# Interface changes in an antibody Fv against an XRE family transcriptional regulator

The target is an XRE family transcriptional regulator, or possibly one domain of it. The site is mostly helical, with a hydrophobic patch and a short loop flanked by charged side chains.

Target sequence: MELQITLEAARVMMGYSLKEAAKLFDVHHQTLANWEQDPNKMKQKYVQLIPEIYHFPTANIFFGSKDEFIRYKLHNDSFLIK

Starting Fv: VH: QVQLVQSGAEVKKPGASVKVSCKASGYNVLHSAINWMRQAPGQGLEWMGWILFSSGFTTYADKFQGRVTFTLDTSISTAYMELSRLRSDDTAVYYCARRDTRSDDNKGLDIWGQGTLVTVSS VL: DVVMTQSPLSLPVTLGQPASISCRSSQSLLHRNGFTNLHWYLQKPGQSPQLLIYEVSNRFSGVPDRFSGSGSGTDFTLKISRVEAEDVGVYYCMQNRGARVTFGQGTKLEIK

In silico complex, binder last:
């Protein structure tokens, strides 16, 4: 069973602010904020850094929109809150 | 003005559950993780966990895993903490506090609710 | 979990004199990105905790400049240059270097 969380949740689990995490990706914090809102814009070279920076497998990150994440949660009974 | 307002004091019997509310106002609640702490009489602060308003993702302190549940009602900007199977040693003031998750820097828990006294007695 | 240890636990101080509170973490709070997630709170009698200092040394909005923070790695200090009556309460250090938050035991400052 794979649990998926948002990119924002992975960052918050590490205790990072936007600036703290963005420094590790070597990007401006607004860029990271934009990726958290629209993960489609996160280029693959940065996606590959997620396990090193967040200590979390990319397979467990949901890269769809927030609306899609809510639908994903509703269809996965084992962990989702209704 | 930015604030967190909690529900009023509760008196409960052992074995019951309590649900404390924490209503946020004055900021975009989707930009916060709501942390829950408690403080037994004469004791220090004890962290219980947090819930991320934007997604509902939760983290619970090990001590409370299985007894505490955090929920949200985003339509009224309110977070809830429910603690079940209450014991006399759960008597404490319960606090909610926000961590701003969209701020450039980490200011810790910068806004706190007023606290909710929960008394558990037989 | 990261254990936060404060000393002293009780701090009687004469009005107008300096005060110093120590906080030690069981693990370094320094991230590889250069940030240190150590914060200080004051809980005045009958009140909720309030943020004083964030990220070791930054005063939160409205906090008087007689409060200062310093330290690095595992050793941190909160200083009050001249204690006033309104400074009475319990001081907590707190870390949030990961998903899990921990507080020190608290230091009760009172006027002797």
């Amino acid at each position: 069973m794979e649990l998926q969380i948002t990119l924002e949740a992975a960052r918050v689990m590490m205790g990072y602010s936007l600036k703290e995490a963005a420094k590790l990706f070597d990007v401006h914090h607004q860029t990271l904020a934009n990726w958290e809102q629209d993960p489609n814009k996160m280029k693959q070279k940065y996606v590959q850094l997620i396990p090193e920076i967040y200590h979390f497998p990319t397979a467990n990150i949901f890269f769809g929109s927030k609306d899609e994440f809510i639908r994903y949660k509703l269809h996965n009974d084992s962990f989702l809150i209704k | 003005q930015v604030q967190l307002v909690q529900s009023g004091a509760e008196v409960k019997k052992p074995g019951a559950s309590v649900k404390v509310s924490c209503k946020a106002s004055g900021y975009n609640v989707l930009h916060s993780a709501i942390n829950w702490m408690r403080q037994a009489p004469g004791q220090g602060l004890e962290w219980m966990g947090w819930i991320l308003f934007s997604s509902g993702f939760t983290t619970y302190a090990d001590k409370f895993q299985g007894r505490v549940t955090f929920t949200l009602d985003t339509s009224i900007s309110t977070a809830y903490m429910e603690l079940s199977r209450l014991r006399s040693d759960d008597t404490a003031v319960y606090y909610c506090a926000r961590r701003d998750t969209r701020s450039d820097d980490n200011k810790g828990l910068d806004i706190w609710g007023q606290g909710t006294l929960v008394t558990v007695s037989s | 979990d990261v254990v936060m240890t404060q000393s002293p636990l009780s701090l009687p101080v004469t009005l107008g004199q300096p005060a110093s509170i120590s906080c030690r973490s069981s693990q370094s709070l320094l991230h590889r990105n250069g940030f240190t997630n150590l914060h200080w709170y004051l809980q005045k009698p009958g009140q909720s905790p309030q943020l004083l200092i964030y990220e070791v040394s930054n005063r939160f909005s409205g906090v008087p400049d007689r409060f200062s923070g310093s330290g690095s790695g595992t050793d941190f200090t909160l200083k009050i240059s001249r204690v006033e009556a309104e400074d009475v309460g319990v001081y907590y250090c707190m870390q949030n270097r990961g998903a899990r938050v921990t507080f020190g035991q608290g230091t009760k400052l009172e006027i002797k």

Every binding outcome here is computed from the interface of a predicted structure, and nothing is measured. Numbering is sequential along each chain. Each candidate is made from, and compared with, the best design so far, called the parent.

Initially, heavy-chain CDR-H2 covers target I5, E8, A9, V12 and M13, while CDR-H3 follows the target loop at G15–S17 and reaches H29 and E36. Light-chain CDR-L1 lies over target Y16, E20, K23 and L24, and CDR-L3 meets M13.

## The target's E8 and E36 flank

Note that the first candidate, heavy-chain R102→G with light-chain G98→D, is expected to leave the complex unchanged. Glycine gives up a salt bridge to target E36 and a hydrogen bond to the A33 backbone, but also removes a positive charge beside target R11, which may compensate. Light-chain position 98 stays marginal. Neither change is kept.

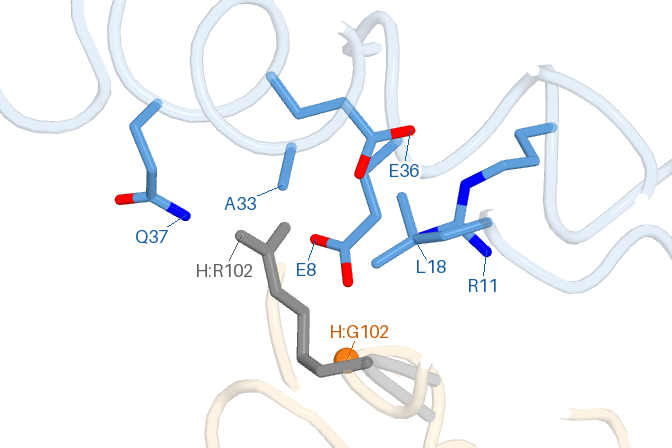
Heavy-chain R102→G near target R11, A33 and E36, with the old side chain gray, the new one orange and target residues blue. Only one of the repeated predictions is pictured each time, with dashes for its possible hydrogen bonds; the discussion ignores those that don't recur across predictions.

Against the target, heavy-chain S54→F with light-chain R97→H makes for a worse predicted binder. The serine hydrogen-bonds to target E8, whereas phenylalanine rests against E8 and Q37 and bonds to target K66 through its backbone. Covering a carboxylate while removing its polar partner is a plausible cost. Light-chain position 97 only grazes the target in either form, and the parent stands.

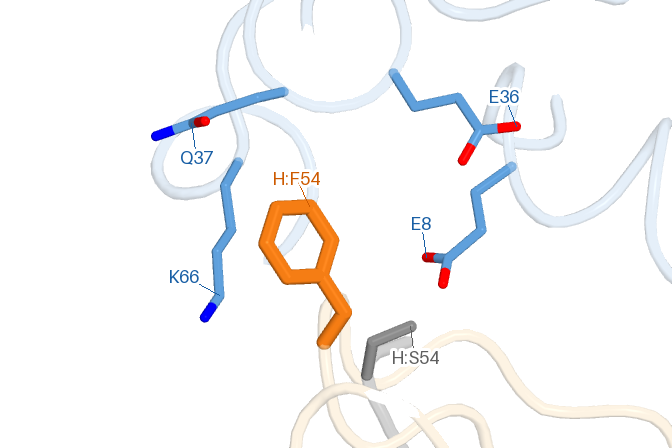
Heavy-chain S54→F with target E8, Q37 and K66.

## The target's G15 loop and neighboring helices

Put simply, light-chain H31→R with N33→S is predicted to make the Fv stick more tightly. Arginine keeps the histidine's packing against target Y16 and adds a salt bridge to E20 and a hydrogen bond to the G15 backbone. Serine bonds to the target E20 side chain, where asparagine reaches its backbone, and light-chain E55 no longer sits close to that acid. Better pairing of E20 probably contributes. This candidate becomes the parent.

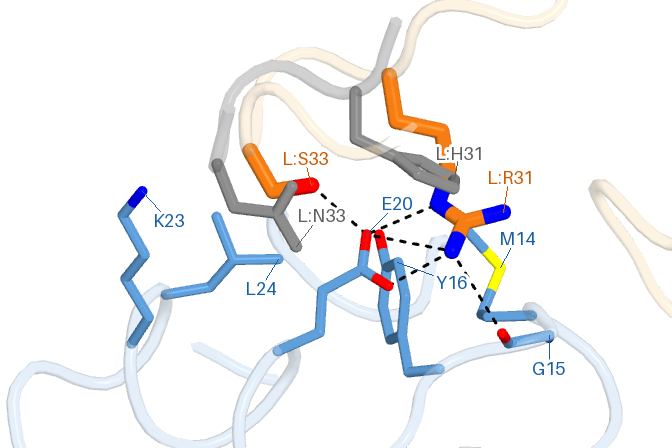
Light-chain H31→R and N33→S with target G15, Y16, E20 and K23.

Once heavy-chain R99→W and T101→V are introduced, the modelled interaction strengthens. The parent's arginine only skims target V12 and G15, while tryptophan packs against both and against Y16. Valine loses the threonine's hydrogen bond to target E8 but retains the V12 contact and the backbone bond to R11, and heavy-chain R102 now pairs with E8. Fuller nonpolar cover around target V12 is a likely explanation. Both changes are carried forward.

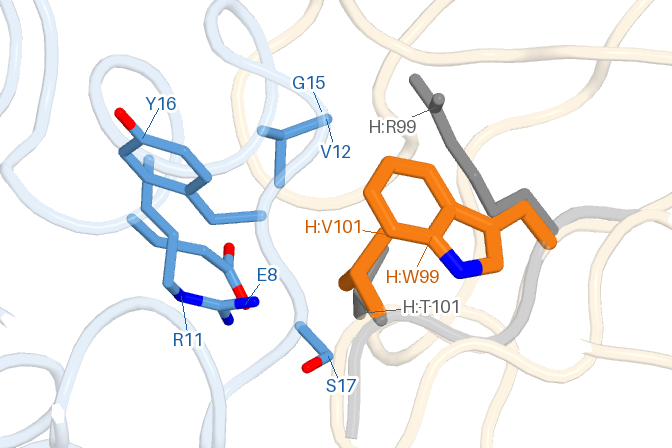
Heavy-chain R99→W and T101→V with target E8, V12, G15 and Y16.

What happens to predicted binding with heavy-chain S55→N and D105→T is that it goes down. Asparagine stays against target F69 and trades a backbone hydrogen bond to K73 for a bond to T6. Heavy-chain position 105 makes little contact either way, but neighboring D104 loses its bond to target H29. Either change could be responsible, and both are dropped.

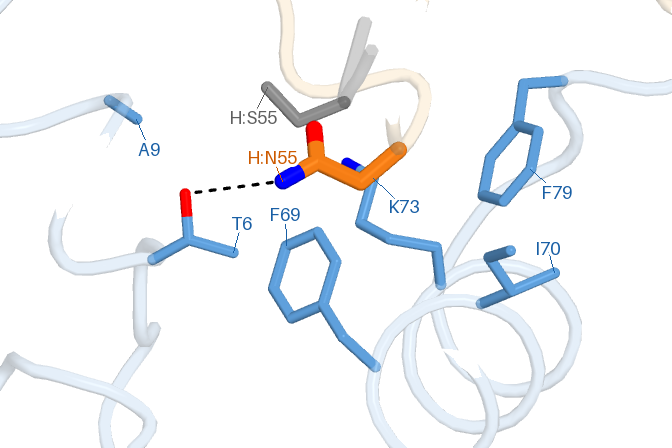
Heavy-chain S55→N with target T6, F69 and K73.

The heavy-chain G56→F, D104→P variant is predicted to bind more avidly than the parent. Proline loses the hydrogen bond to target H29 but preserves backbone bonds to S17 and K19 and packing against K19 and H29. Heavy-chain D105 gains a salt bridge to target K19, while the phenylalanine merely brushes target I70 and L80. Proline may steady CDR-H3, although its effect is not isolated. The pair enters the parent.

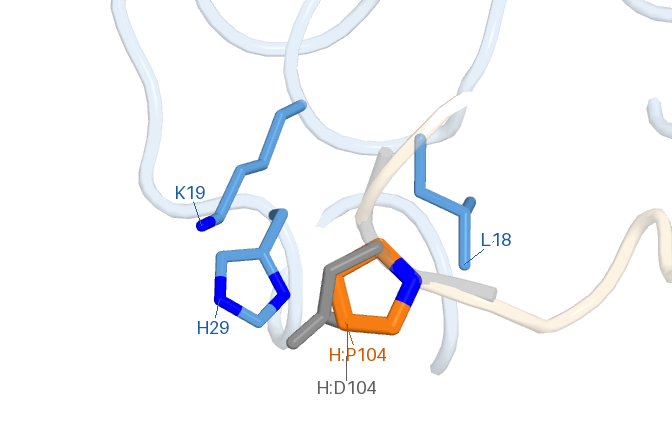
Heavy-chain D104→P with target L18, K19 and H29.

Heavy-chain W50→M with the reversion P104→D is expected to leave the complex as stable as before. Methionine gives up most of the tryptophan's contact with target V12 and M13. Aspartate recovers the bond to target H29, and light-chain N37 gains one to the target G15 backbone, so gains may offset losses. The parent is retained.

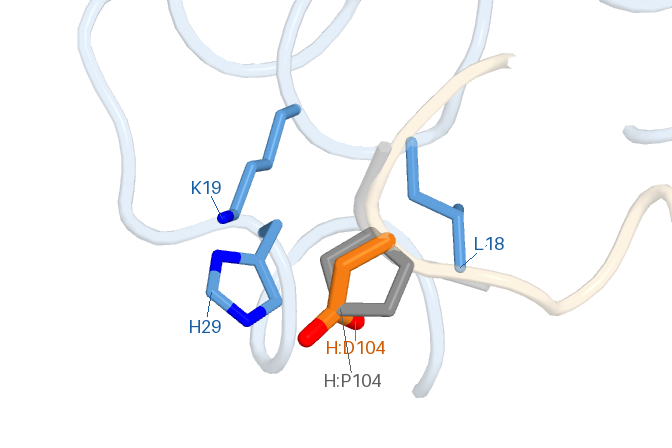
Heavy-chain P104→D with target L18, K19 and H29.

Heavy-chain F56→G with light-chain R31→T makes for an essentially unchanged binder in the prediction. The phenylalanine has little contact to lose. Threonine, however, forfeits the arginine's salt bridge to target E20, its Y16 packing and its bonds to the M14 and G15 backbone. The contacts do not explain this tolerance, and neither change is adopted.

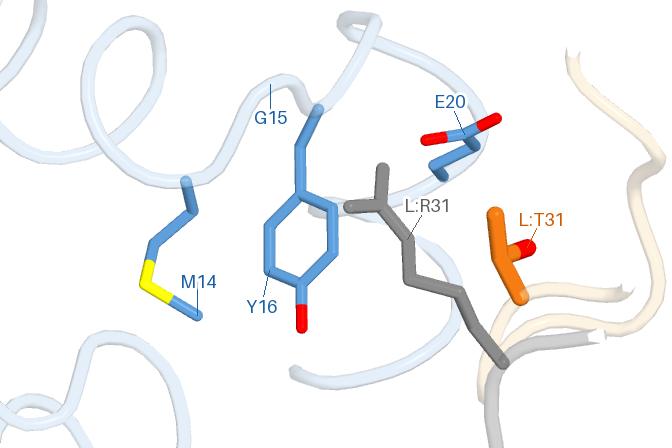
Light-chain R31→T with target M14, G15, Y16 and E20.

## The charged flanks and the target's A9 patch

Heavy-chain R102→Y with light-chain R97→K is predicted to leave the Fv sticking just as before. Tyrosine makes only glancing contact and loses the salt bridges to target E8 and E36. As with glycine, relief of repulsion from target R11 may balance this. Light-chain position 97 remains peripheral, and the parent stays.

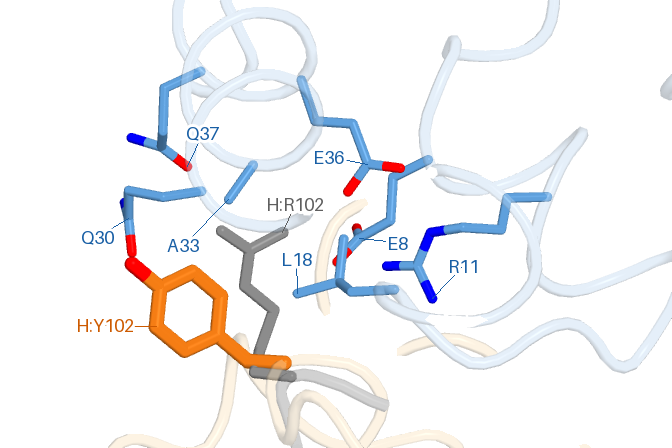
Heavy-chain R102→Y with target E8, R11, A33 and E36.

Once heavy-chain F56→L and light-chain F35→D are introduced, the computed interaction persists at about the same strength. Leucine hardly reaches the target. Aspartate exchanges the ring's packing against target K19 for a salt bridge to K23, but puts negative charge beside E20, which loses its bonds to light-chain R31 and S33. These effects may partly cancel. The candidate is set aside.

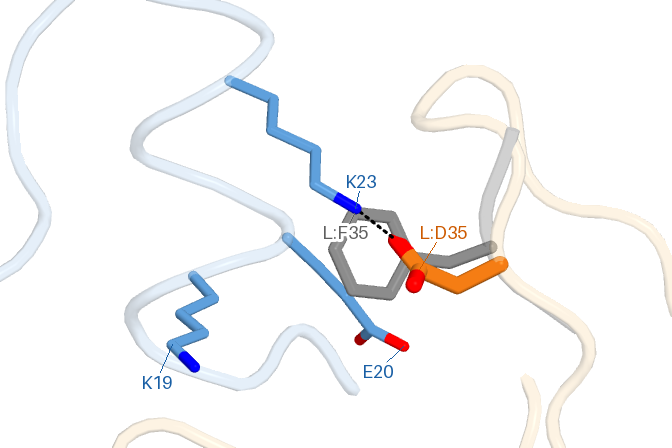
Light-chain F35→D with target K19, E20 and K23.

With heavy-chain F57→Q and light-chain A99→I, predicted binding stays put. Glutamine keeps contact with target A9 but loses the ring's contacts with I5 and F69. Isoleucine still lies against target M13 and adds a backbone-to-backbone hydrogen bond there, possibly making up the difference. Neither is carried forward.

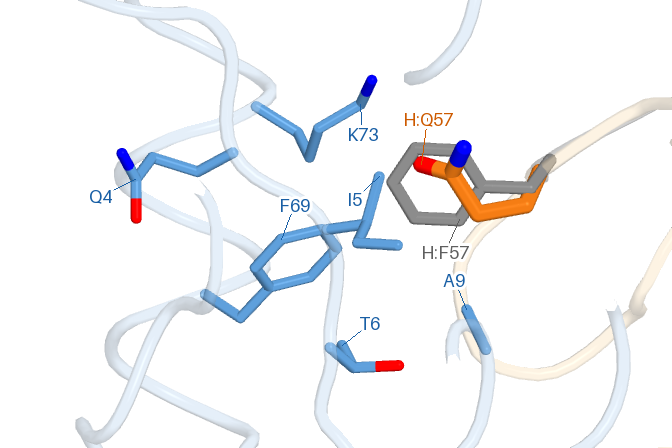
Heavy-chain F57→Q with target I5, A9 and F69.

The variant combining heavy-chain P104→D and light-chain S33→N is predicted to bind less avidly than the parent. Aspartate again bonds to target H29. Asparagine bonds to the backbone of target E20 instead of its side chain, and E20 loses its salt bridge to light-chain R31 and again lies near light-chain E55. Since P104→D is tolerated alongside W50→M, suspicion falls on the asparagine, though the differing partner changes prevent a firm assignment. The parent stands.

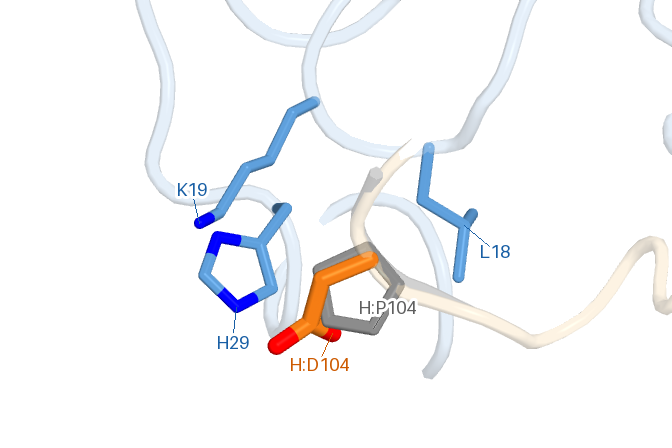
Heavy-chain P104→D beside target L18, K19 and H29.

Heavy-chain S55→G with light-chain S33→T is expected to leave the strength of the complex unchanged. Threonine reproduces the serine's bonds to target E20 and K23, suggesting that either small hydroxyl residue suits this spot. Glycine loosens contact with target F69, and light-chain R32 loses its salt bridge to target E52, without evident net cost. The changes are not kept.

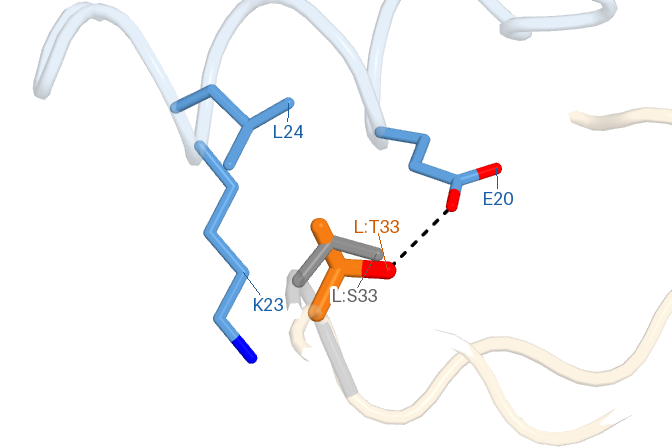
Light-chain S33→T with target E20, K23 and L24.

Against the target, heavy-chain F57→Y with light-chain R32→Y makes for a comparable predicted binder. The heavy-chain tyrosine keeps target I5 and exchanges A9 and F69 for M13. The light-chain tyrosine loses the arginine's hold on target L24 and E52, again suggesting that this salt bridge contributes little. The parent is retained.

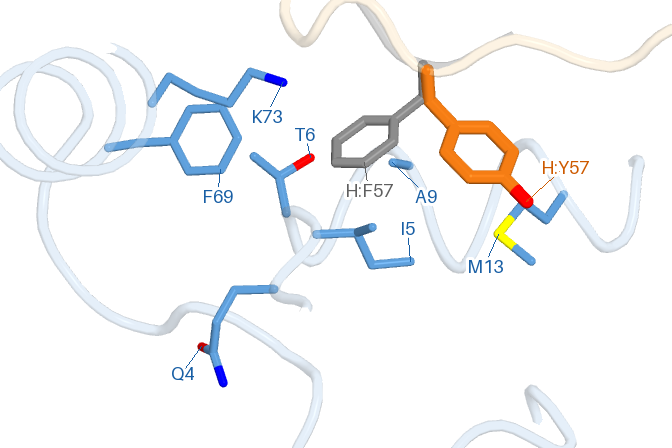
Heavy-chain F57→Y with target I5, A9, M13 and F69.

## The rim around target M14 and L18

Put simply, light-chain F35→Y with G98→D is predicted to make the Fv stick no more or less tightly. Tyrosine lies against target K19 and E20 as phenylalanine does, with no new bond from its hydroxyl. Aspartate, like glycine, only skirts target M14 and G15. Neither change is adopted.

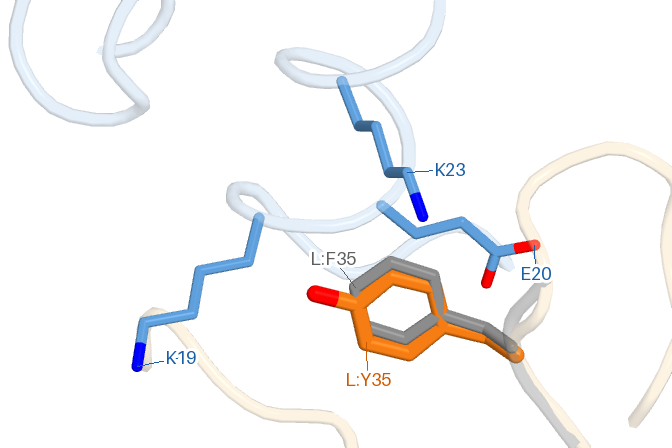
Light-chain F35→Y with target K19, E20 and K23.

Once heavy-chain L30→S and light-chain G98→K are introduced, the modelled interaction holds steady. Heavy-chain position 30 has no lasting target contact in either form. Lysine gains a hydrogen bond to target M14, but this joins the two backbones and makes no use of its charge. The parent stays.

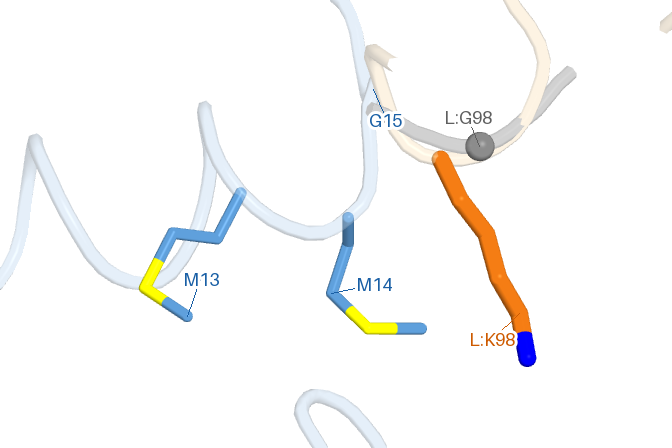
Light-chain G98→K with target M13, M14 and G15.

With heavy-chain S103→R and light-chain A99→K, computed binding stays where it is. Arginine, like serine, scarcely meets target L18. Lysine keeps the alanine's packing against target M13 and adds a backbone bond, while heavy-chain D105 loses its salt bridge to target K19. Neither new charge finds a partner, and the candidate is set aside.

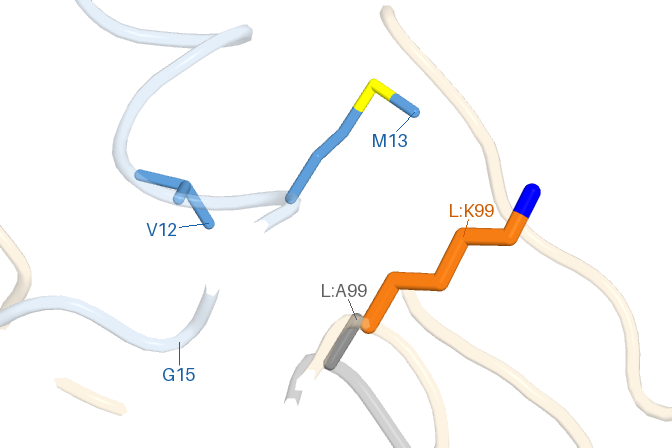
Light-chain A99→K with target V12, M13 and G15.

The heavy-chain F56→G, R102→H variant is expected to bind about as well as the parent. Glycine removes only faint contacts with target I70 and L80. Histidine loses the salt bridges to target E8 and E36 along with the repulsion from R11, echoing glycine and tyrosine at this position. The parent is kept.

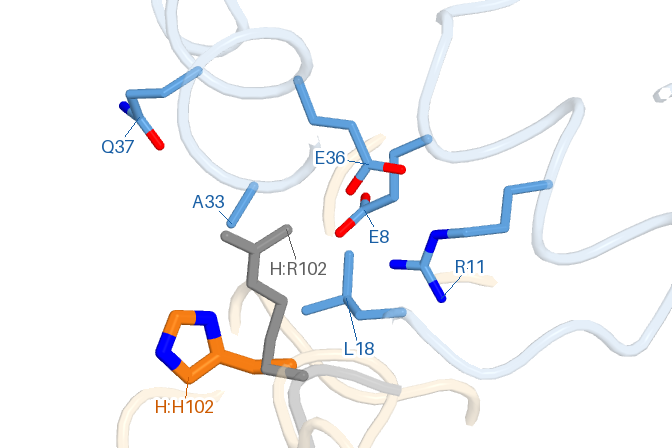
Heavy-chain R102→H with target E8, R11, L18 and E36.

## The whole interface

The best design overall carries light-chain H31→R and N33→S with heavy-chain G56→F, R99→W, T101→V and D104→P. It is predicted to bind far better than the starting Fv, and its interface is modelled with confidence.

Final Fv: VH: QVQLVQSGAEVKKPGASVKVSCKASGYNVLHSAINWMRQAPGQGLEWMGWILFSSFFTTYADKFQGRVTFTLDTSISTAYMELSRLRSDDTAVYYCARWDVRSPDNKGLDIWGQGTLVTVSS VL: DVVMTQSPLSLPVTLGQPASISCRSSQSLLRRSGFTNLHWYLQKPGQSPQLLIYEVSNRFSGVPDRFSGSGSGTDFTLKISRVEAEDVGVYYCMQNRGARVTFGQGTKLEIK

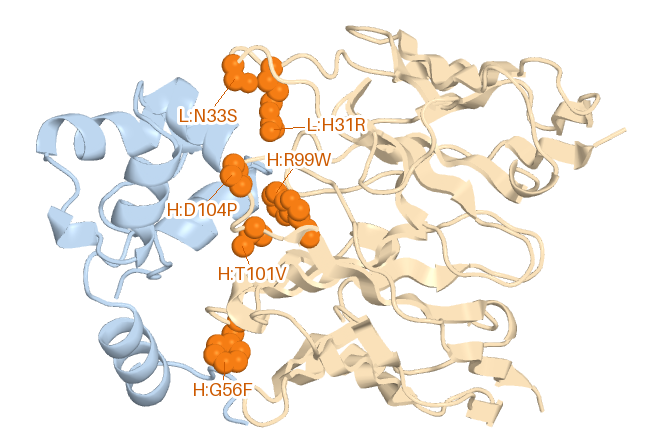
The final complex, with the target pale blue, the binder pale orange and side chains that differ from the start as orange spheres.

The predictions favor nonpolar cover over target V12, G15 and Y16, supplied by a large aromatic at heavy-chain 99 and a small branched residue at 101. Heavy-chain 104 holds target S17 and K19 through backbone bonds, with proline fitting well and aspartate tolerated in one pairing. At target E20, the predictions favor a small hydroxyl residue at light-chain 33. Arginine at light-chain 31 complements the same acid, although it appears replaceable. Because each gain comes from paired changes, these individual roles are inferences.

Heavy-chain W50 and F57 extend the hydrophobic cover but tolerate the substitutions tried, as do heavy-chain 56 and 102 and light-chain 32, 35, 98 and 99. Extra charges at the rim bring no predicted benefit. The changes to avoid, at least in the pairings tested, are a bulky ring replacing heavy-chain S54 beside target E8, heavy-chain S55→N with D105→T, and a return to asparagine at light-chain 33 beside target E20.